Designing a minibinder against ferrous iron transport protein A

How do you grip a protein surface where greasy side chains sit among charged ones? A binder has to cover the hydrophobic groups without stranding a charge or burying an unpaired backbone amide. That is the problem at this site on bacterial ferrous iron transport protein A.

Target sequence: MKQNDAQKKTITLEDLQPGDEAIISGYSEEIADELRLLEMGLIIGSAVRMIRRAPLGDPLQIRIRGFDLSLRRNVARGILATPTPLK

Starting binder, 90 residues: SEMSPEDRRIFERVLPIFEAEYAAKAPEIAARARRQAEEDPSVQAIDPEHEPKQYAVNRVYLDLAKKLPPEQRAVLVKHFDRLFAIMMNQ

Predicted structure:
Amino acid sequence: MKQNDAQKKTITLEDLQPGDEAIISGYSEEIADELRLLEMGLIIGSAVRMIRRAPLGDPLQIRIRGFDLSLRRNVARGILATPTPLK
Amino acid sequence: SEMSPEDRRIFERVLPIFEAEYAAKAPEIAARARRQAEEDPSVQAIDPEHEPKQYAVNRVYLDLAKKLPPEQRAVLVKHFDRLFAIMMNQ
Repeated sequence: MKQNDAQKKTITLEDLQPGDEAIISGYSEEIADELRLLEMGLIIGSAVRMIRRAPLGDPLQIRIRGFDLSLRRNVARGILATPTPLK
Repeated sequence: SEMSPEDRRIFERVLPIFEAEYAAKAPEIAARARRQAEEDPSVQAIDPEHEPKQYAVNRVYLDLAKKLPPEQRAVLVKHFDRLFAIMMNQ
């Protein structure tokens, strides 16, 4: 029986729980300003780590290349990623 | 993340190109990106001390990935994590 970690599936950054890691794979059509996301480091192929959420679930704090970003939930929902399996 | 000898040779040529482009463009790129983030705070850097440099490094990466010859571009893309770390330590 296949395990969940043997399957790759597309999620959004909003779906991550603290401690999860993922590789950015794309953006939804709802993203209005892709260039700005790229300049902030939200680049396809980049590894991201979910750090925490604010108490009401918005915004999210994520880490890319050792630097933290705060993302509103609507932005995180528009950034597609593939979960990174644990060893 | 070990670099093959061939990748290392190419990387050693790419790094000074990157540094020169960064030096030429960084102040303007960082100022513009910061202004845009202030106008729409839906994405914000949490560590503002490094924010201007981070924006500029990411933008120079995107610009050079379009301009470099295929061999240099491939090494830039493959080893961007290392290059990013080098730039942020300067």

The structures here are predictions, and every effect on binding is computed from their interfaces rather than measured.

At the start, a short binder strand and its flanking loops run along target residues Asp68 to Arg72. The binder's second helix lies across target residues Leu38 to Ile43, and its third meets target Arg65 and Phe67. Each design is built on, and compared with, the best one so far, which I call the template.

Design 1. L62F+F80H+D81N changes binder Leu62, which rests on target Leu38, along with Phe80 and Asp81, which respectively lean on and form a salt bridge with target Arg65. Per the model, this probably lowers affinity. The binder docks differently, with Phe62 among target Tyr27 and Asp33 to Leu38, and His80 hydrogen bonding to the backbone of target Tyr27. Giving up Arg65 may encourage the move, but the substitutions cannot be separated.

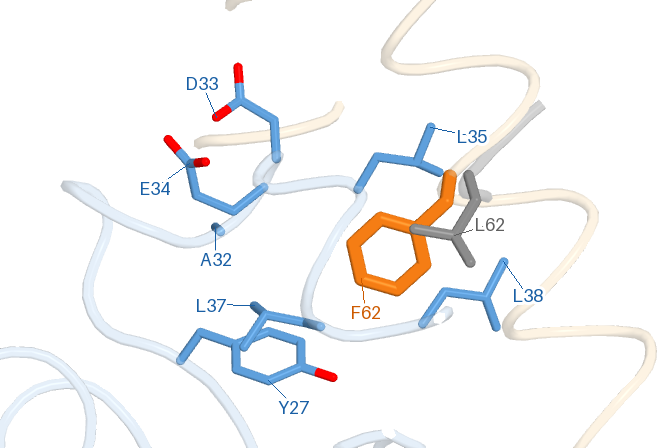
L62F near target Tyr27, Leu35, Leu37 and Leu38, with the old binder overlaid on the new pose (old side chain gray, new one orange, target residues blue). Throughout, dashed lines are the polar contacts of just the one model drawn; the text goes by what most predictions agree on, which may be fewer bonds.

Design 2. S42A+I46P+L62I again changes the binder's contact with target Leu38. It also replaces Ser42, which bonds backbone to backbone with target Arg72, and Ile46, which sits against target Gln61 and Asp68 to Ser70 and bonds to the Asp68 backbone. The set yields a looser predicted binder. Ile62 still reaches Leu38, but Ala42 and Pro46 only graze the target, and backbone bonds to target Arg36 disappear. Proline has no amide hydrogen to donate, so it is a plausible suspect.

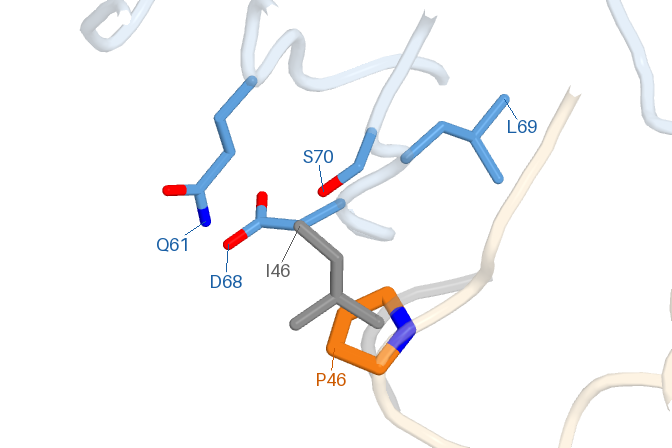
I46P beside target Gln61, Asp68, Leu69 and Ser70.

Design 3. A45Q+Q54H+L62P replaces binder Ala45, which brushes the target, Gln54, which bonds to the backbone of target Met40 and touches Phe67, and Leu62, the partner of target Leu38. The binder likely ranks far below the template. The model cannot place it reliably, so there are no new contacts to read. A proline within the second helix could distort it, though the other changes may contribute.

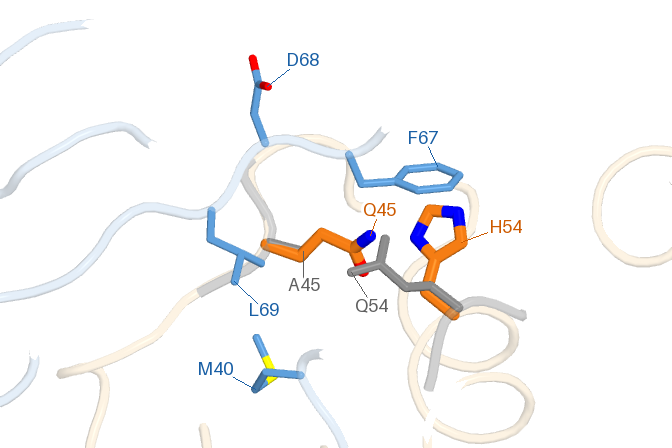
Q54H and A45Q with target Met40, Phe67, Asp68 and Leu69.

Design 4. H50S shrinks a second-helix residue that lies against target Phe67. The prediction is a hit comparable to the template, which stays unchanged. Ser50 still touches Phe67, suggesting that this position does not need a ring.

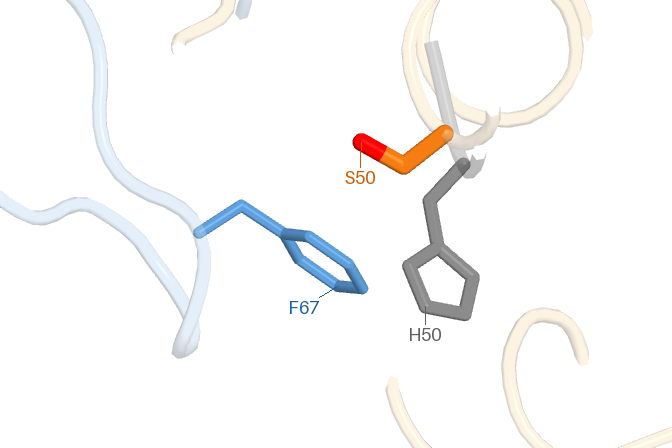
H50S next to target Phe67.

Design 5. Y55V replaces a second-helix tyrosine that rests on target Met40. The takeaway is that predicted binding improves greatly, and this becomes the template. Val55 contacts target Glu39 instead, while binder Glu51 now reaches Met40. My inference is that the bulky ring keeps the helix from seating well, although the contacts alone do not explain so large a gain.

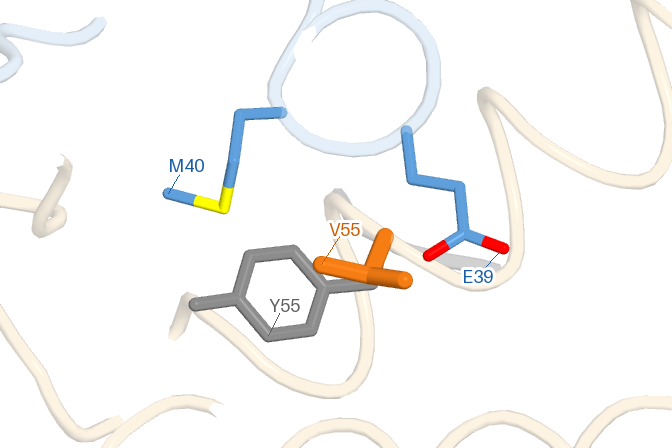
Y55V with target Glu39 and Met40.

Design 6. F80M swaps the third-helix ring lying against target Arg65 for a flexible hydrophobic chain. According to the model, affinity probably drops sharply. Met80 still touches Arg65, but binder His50 leaves target Phe67 and binder Asn58 leaves target Ile43. A flat phenyl ring may suit the arginine better, or brace the binder's helices in a way methionine cannot.

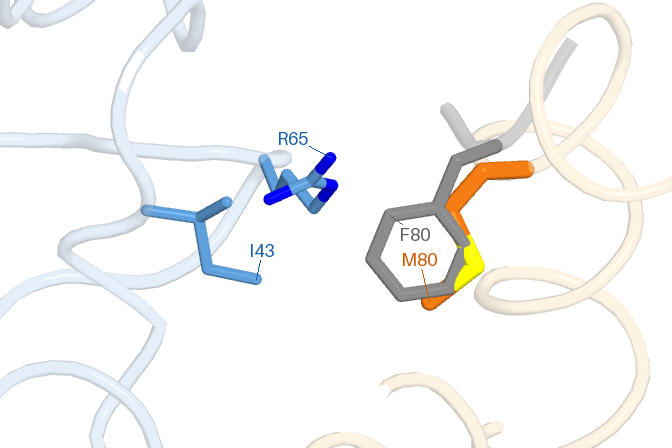
F80M with target Ile43 and Arg65.

Design 7. F80E puts a negative charge in place of that same ring beside target Arg65. This yields a much looser binder in the prediction. Glu80 does form a salt bridge with Arg65, and binder Asn58 and Tyr61 also engage it. However, binder Asp81 loses its own bridge, and the same contacts vanish as with methionine. The new ion pair seems to displace an existing one while sacrificing the ring's packing.

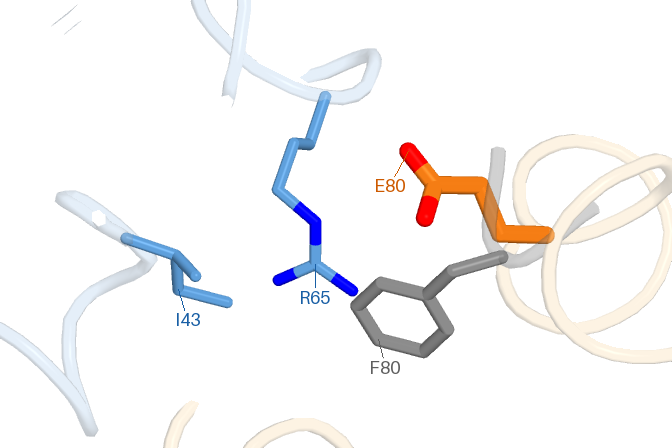
F80E with target Ile43 and Arg65.

Design 8. D40R+Q44E+F80W changes binder Asp40, only lightly touching target Arg36 in this template, Gln44, backbone-bonded to target Ser70, and Phe80, against target Arg65. The result likely ranks well below the template. Glu44 keeps the backbone bond, but Arg40 finds no lasting partner. Trp80 touches Arg65 while binder Asp81 and Phe84 lose it. Crowding by tryptophan and repulsion between Arg40 and target Arg36 are both possible, and neither is isolated.

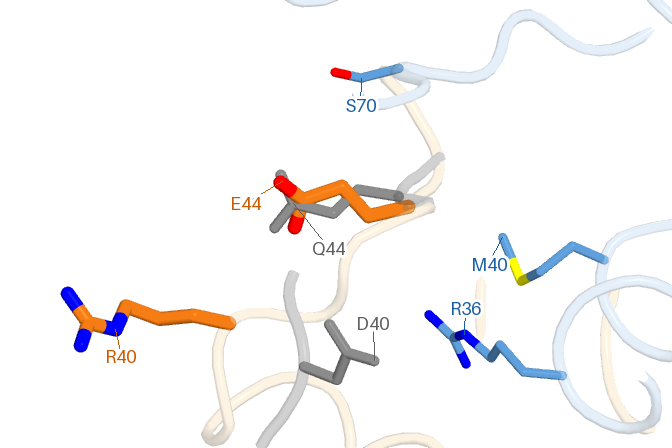
Q44E and D40R with target Arg36, Met40 and Ser70.

Design 9. A30M+I46V+E51N alters binder Ala30, which has no regular target contact, Ile46, against target Gln61 and Asp68 to Ser70, and Glu51, which pairs with target Arg36 and touches Met40. The model calls it a stronger hit, so all three substitutions enter the template. Val46 preserves the isoleucine's contacts, Asn51 keeps Met40 without the salt bridge, and Met30 stays off the target. With nothing new gained, the contacts do not explain the improvement.

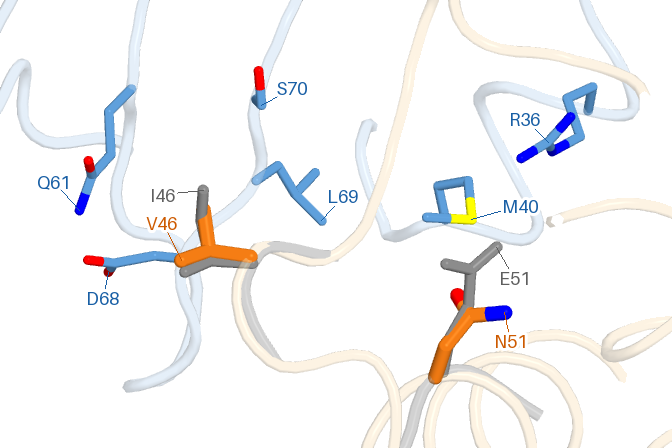
I46V and E51N with target Arg36, Met40, Gln61 and Asp68 to Ser70.

Design 10. I29V+P41D+Q54I replaces binder Ile29, which makes no consistent target contact, Pro41, which skims target Arg72, and Gln54, now only loosely near target Met40 and Phe67. The upshot is better predicted binding, and the set is carried forward. Asp41 forms a salt bridge with Arg72, Ile54 nestles against Met40 and Phe67 as binder Asn51 lets go of Met40, and Val29 remains uninvolved. Both the charge pair and the hydrophobic packing make chemical sense, but neither can claim the gain alone.

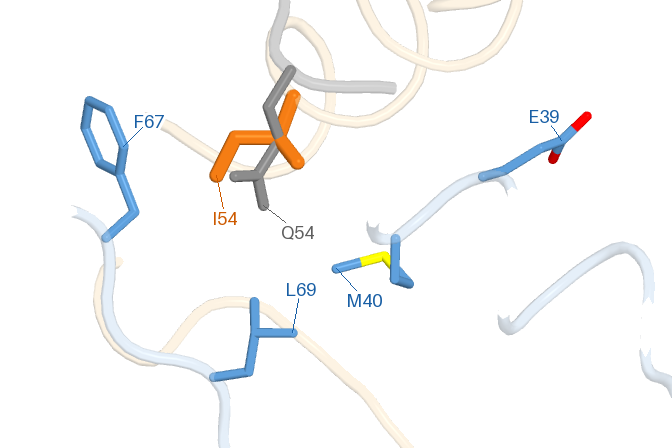
Q54I with target Glu39, Met40, Phe67 and Leu69.

Design 11. V46P changes only the binder valine that lies against target Gln61 and Asp68 to Ser70 and bonds to the Asp68 backbone. Per the model, it probably cuts affinity severely. Pro46 touches just Asp68 and loses the hydrogen bond, while binder Met88 comes off target Phe67. This supports the suspicion from design 2 that proline breaks the backbone pairing here.

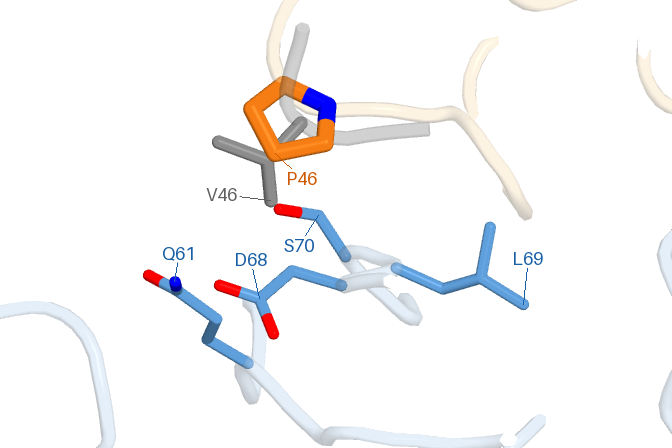
V46P beside target Gln61, Asp68, Leu69 and Ser70.

Design 12. V46L+D81W+M88W enlarges binder Val46, alongside the target strand, Asp81, paired with target Arg65, and Met88, against target Phe67. Together they yield a far looser predicted binder, with no dependable docking arrangement. Tryptophan cannot replace the salt bridge, and the added bulk may not fit, but the individual effects are unknown.

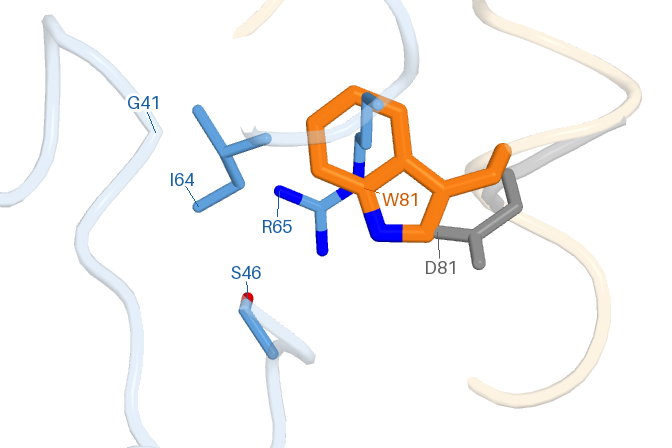
D81W near target Gly41, Ser46, Ile64 and Arg65, with the variant overlaid on the earlier pose.

Design 13. Y61D replaces the second-helix tyrosine covering target Ile43. With this substitution, the binder likely ranks below the template. Asp61 forms a salt bridge with target Arg65 and binder Leu62 takes up Ile43, but binder His50 and Ile54 lose target Phe67 and Met40, respectively. As in design 7, an extra acid near Arg65 apparently fails to repay the loss of an aromatic ring.

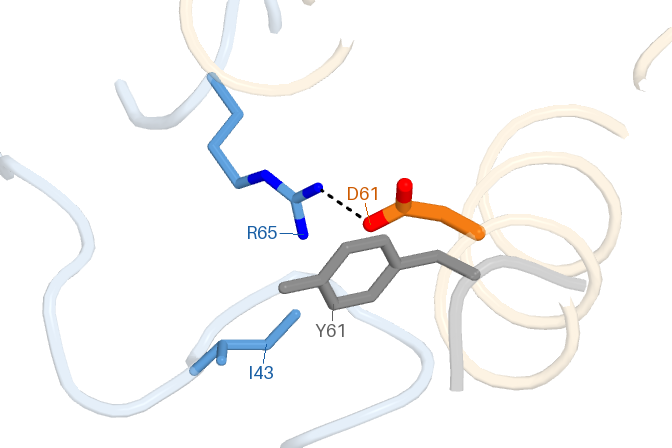
Y61D with target Ile43 and Arg65.

Design 14. H50R+V55I+L62Y changes binder His50, on target Phe67, Val55, on target Glu39, and Leu62, on target Leu38 and Glu39. The computed result is a much weaker hit than the template. Arg50 hardly reaches Phe67, Ile55 adds target Met40, and Tyr62 bonds to the Leu38 backbone and touches target Ile43. Meanwhile, binder Asp40 loses its hold on target Arg36 entirely. The larger side chains may collectively shift the helix and disturb that loop.

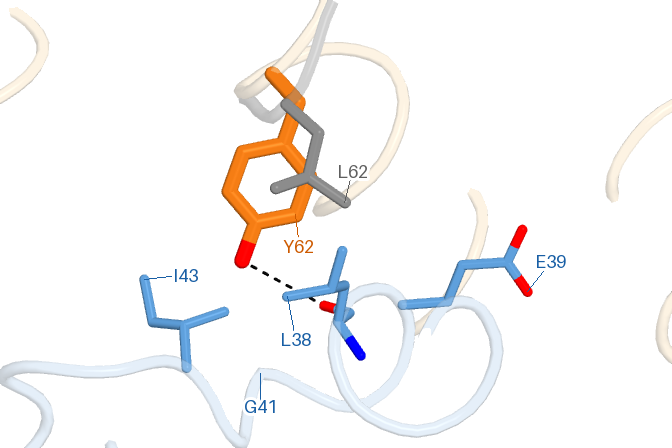
L62Y with target Leu38, Glu39, Gly41 and Ile43.

Design 15. V43Q+V46N+L62Y replaces binder Val43, which sits among target Arg36, Met40 and Leu71, Val46, along the target strand, and Leu62, on target Leu38 and Glu39. The takeaway is that predicted binding deteriorates badly, and the model settles on no trustworthy complex. Burying polar amides where the valines sit is probably costly, though Tyr62 may share the blame.

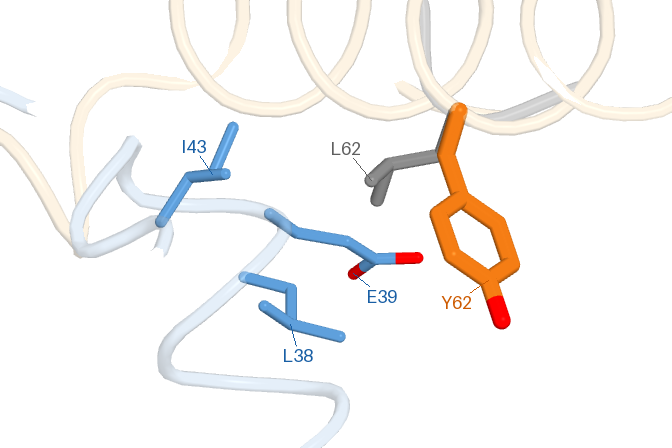
L62Y near target Leu38, Glu39 and Ile43, with the variant overlaid on the earlier pose.

Design 16. R59E reverses the charge of the binder arginine that forms a salt bridge with target Glu39. The model indicates that affinity probably falls steeply, and its placement of the binder becomes uncertain. The likely reason is that an attraction has become a repulsion between neighboring carboxylates.

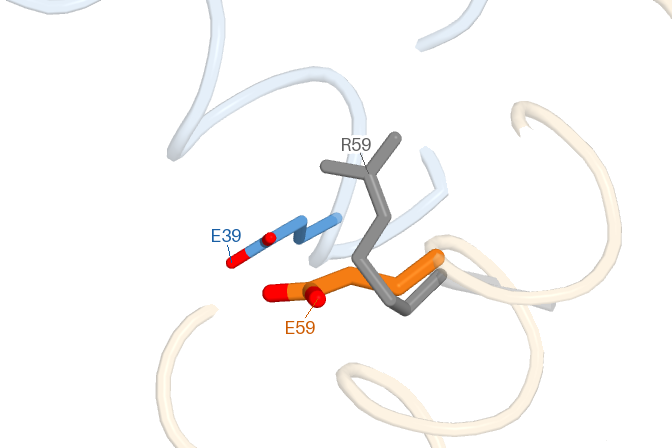
R59E near target Glu39, with the variant overlaid on the earlier pose.

The best overall is design 10, carrying I29V+A30M+P41D+I46V+E51N+Q54I+Y55V. It ranks far above the starting binder in the predictions, and its modelled interface is confident.

Final sequence: SEMSPEDRRIFERVLPIFEAEYAAKAPEVMARARRQAEEDDSVQAVDPEHNPKIVAVNRVYLDLAKKLPPEQRAVLVKHFDRLFAIMMNQ

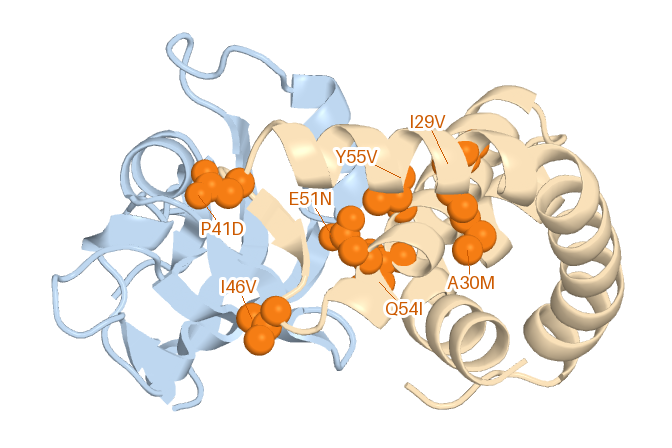
The final complex, with the target pale blue, the binder pale orange and side chains that differ from the start as orange spheres.

So what does this target want? The predictions favor a binder whose residues 42, 44 and 46 pair their backbones with target Arg72, Ser70 and Asp68, with valine at 43 and valine or isoleucine at 46. Along the second helix, they favor compact valine at 55 and tyrosine at 61 over target Ile43, while 50 tolerates serine. Isoleucine at 54 and leucine at 62 suit the hydrophobic surface, although neither position is tested alone. On the third helix, Phe80 is preferred against target Arg65, with Phe84 and Met88 covering target Phe67.

Among the charges, the clearest predicted need is binder Arg59 opposite target Glu39, which binder Arg32 also pairs with. Binder Asp40, Asp41 and Asp81 match target Arg36, Arg72 and Arg65, respectively. The predictions argue against proline at 46, an acid at 59, and trading the rings at 61 or 80 for another salt bridge. Less certainly, they also disfavor polar residues at 43 and 46 and extra bulk at 62, 81 and 88.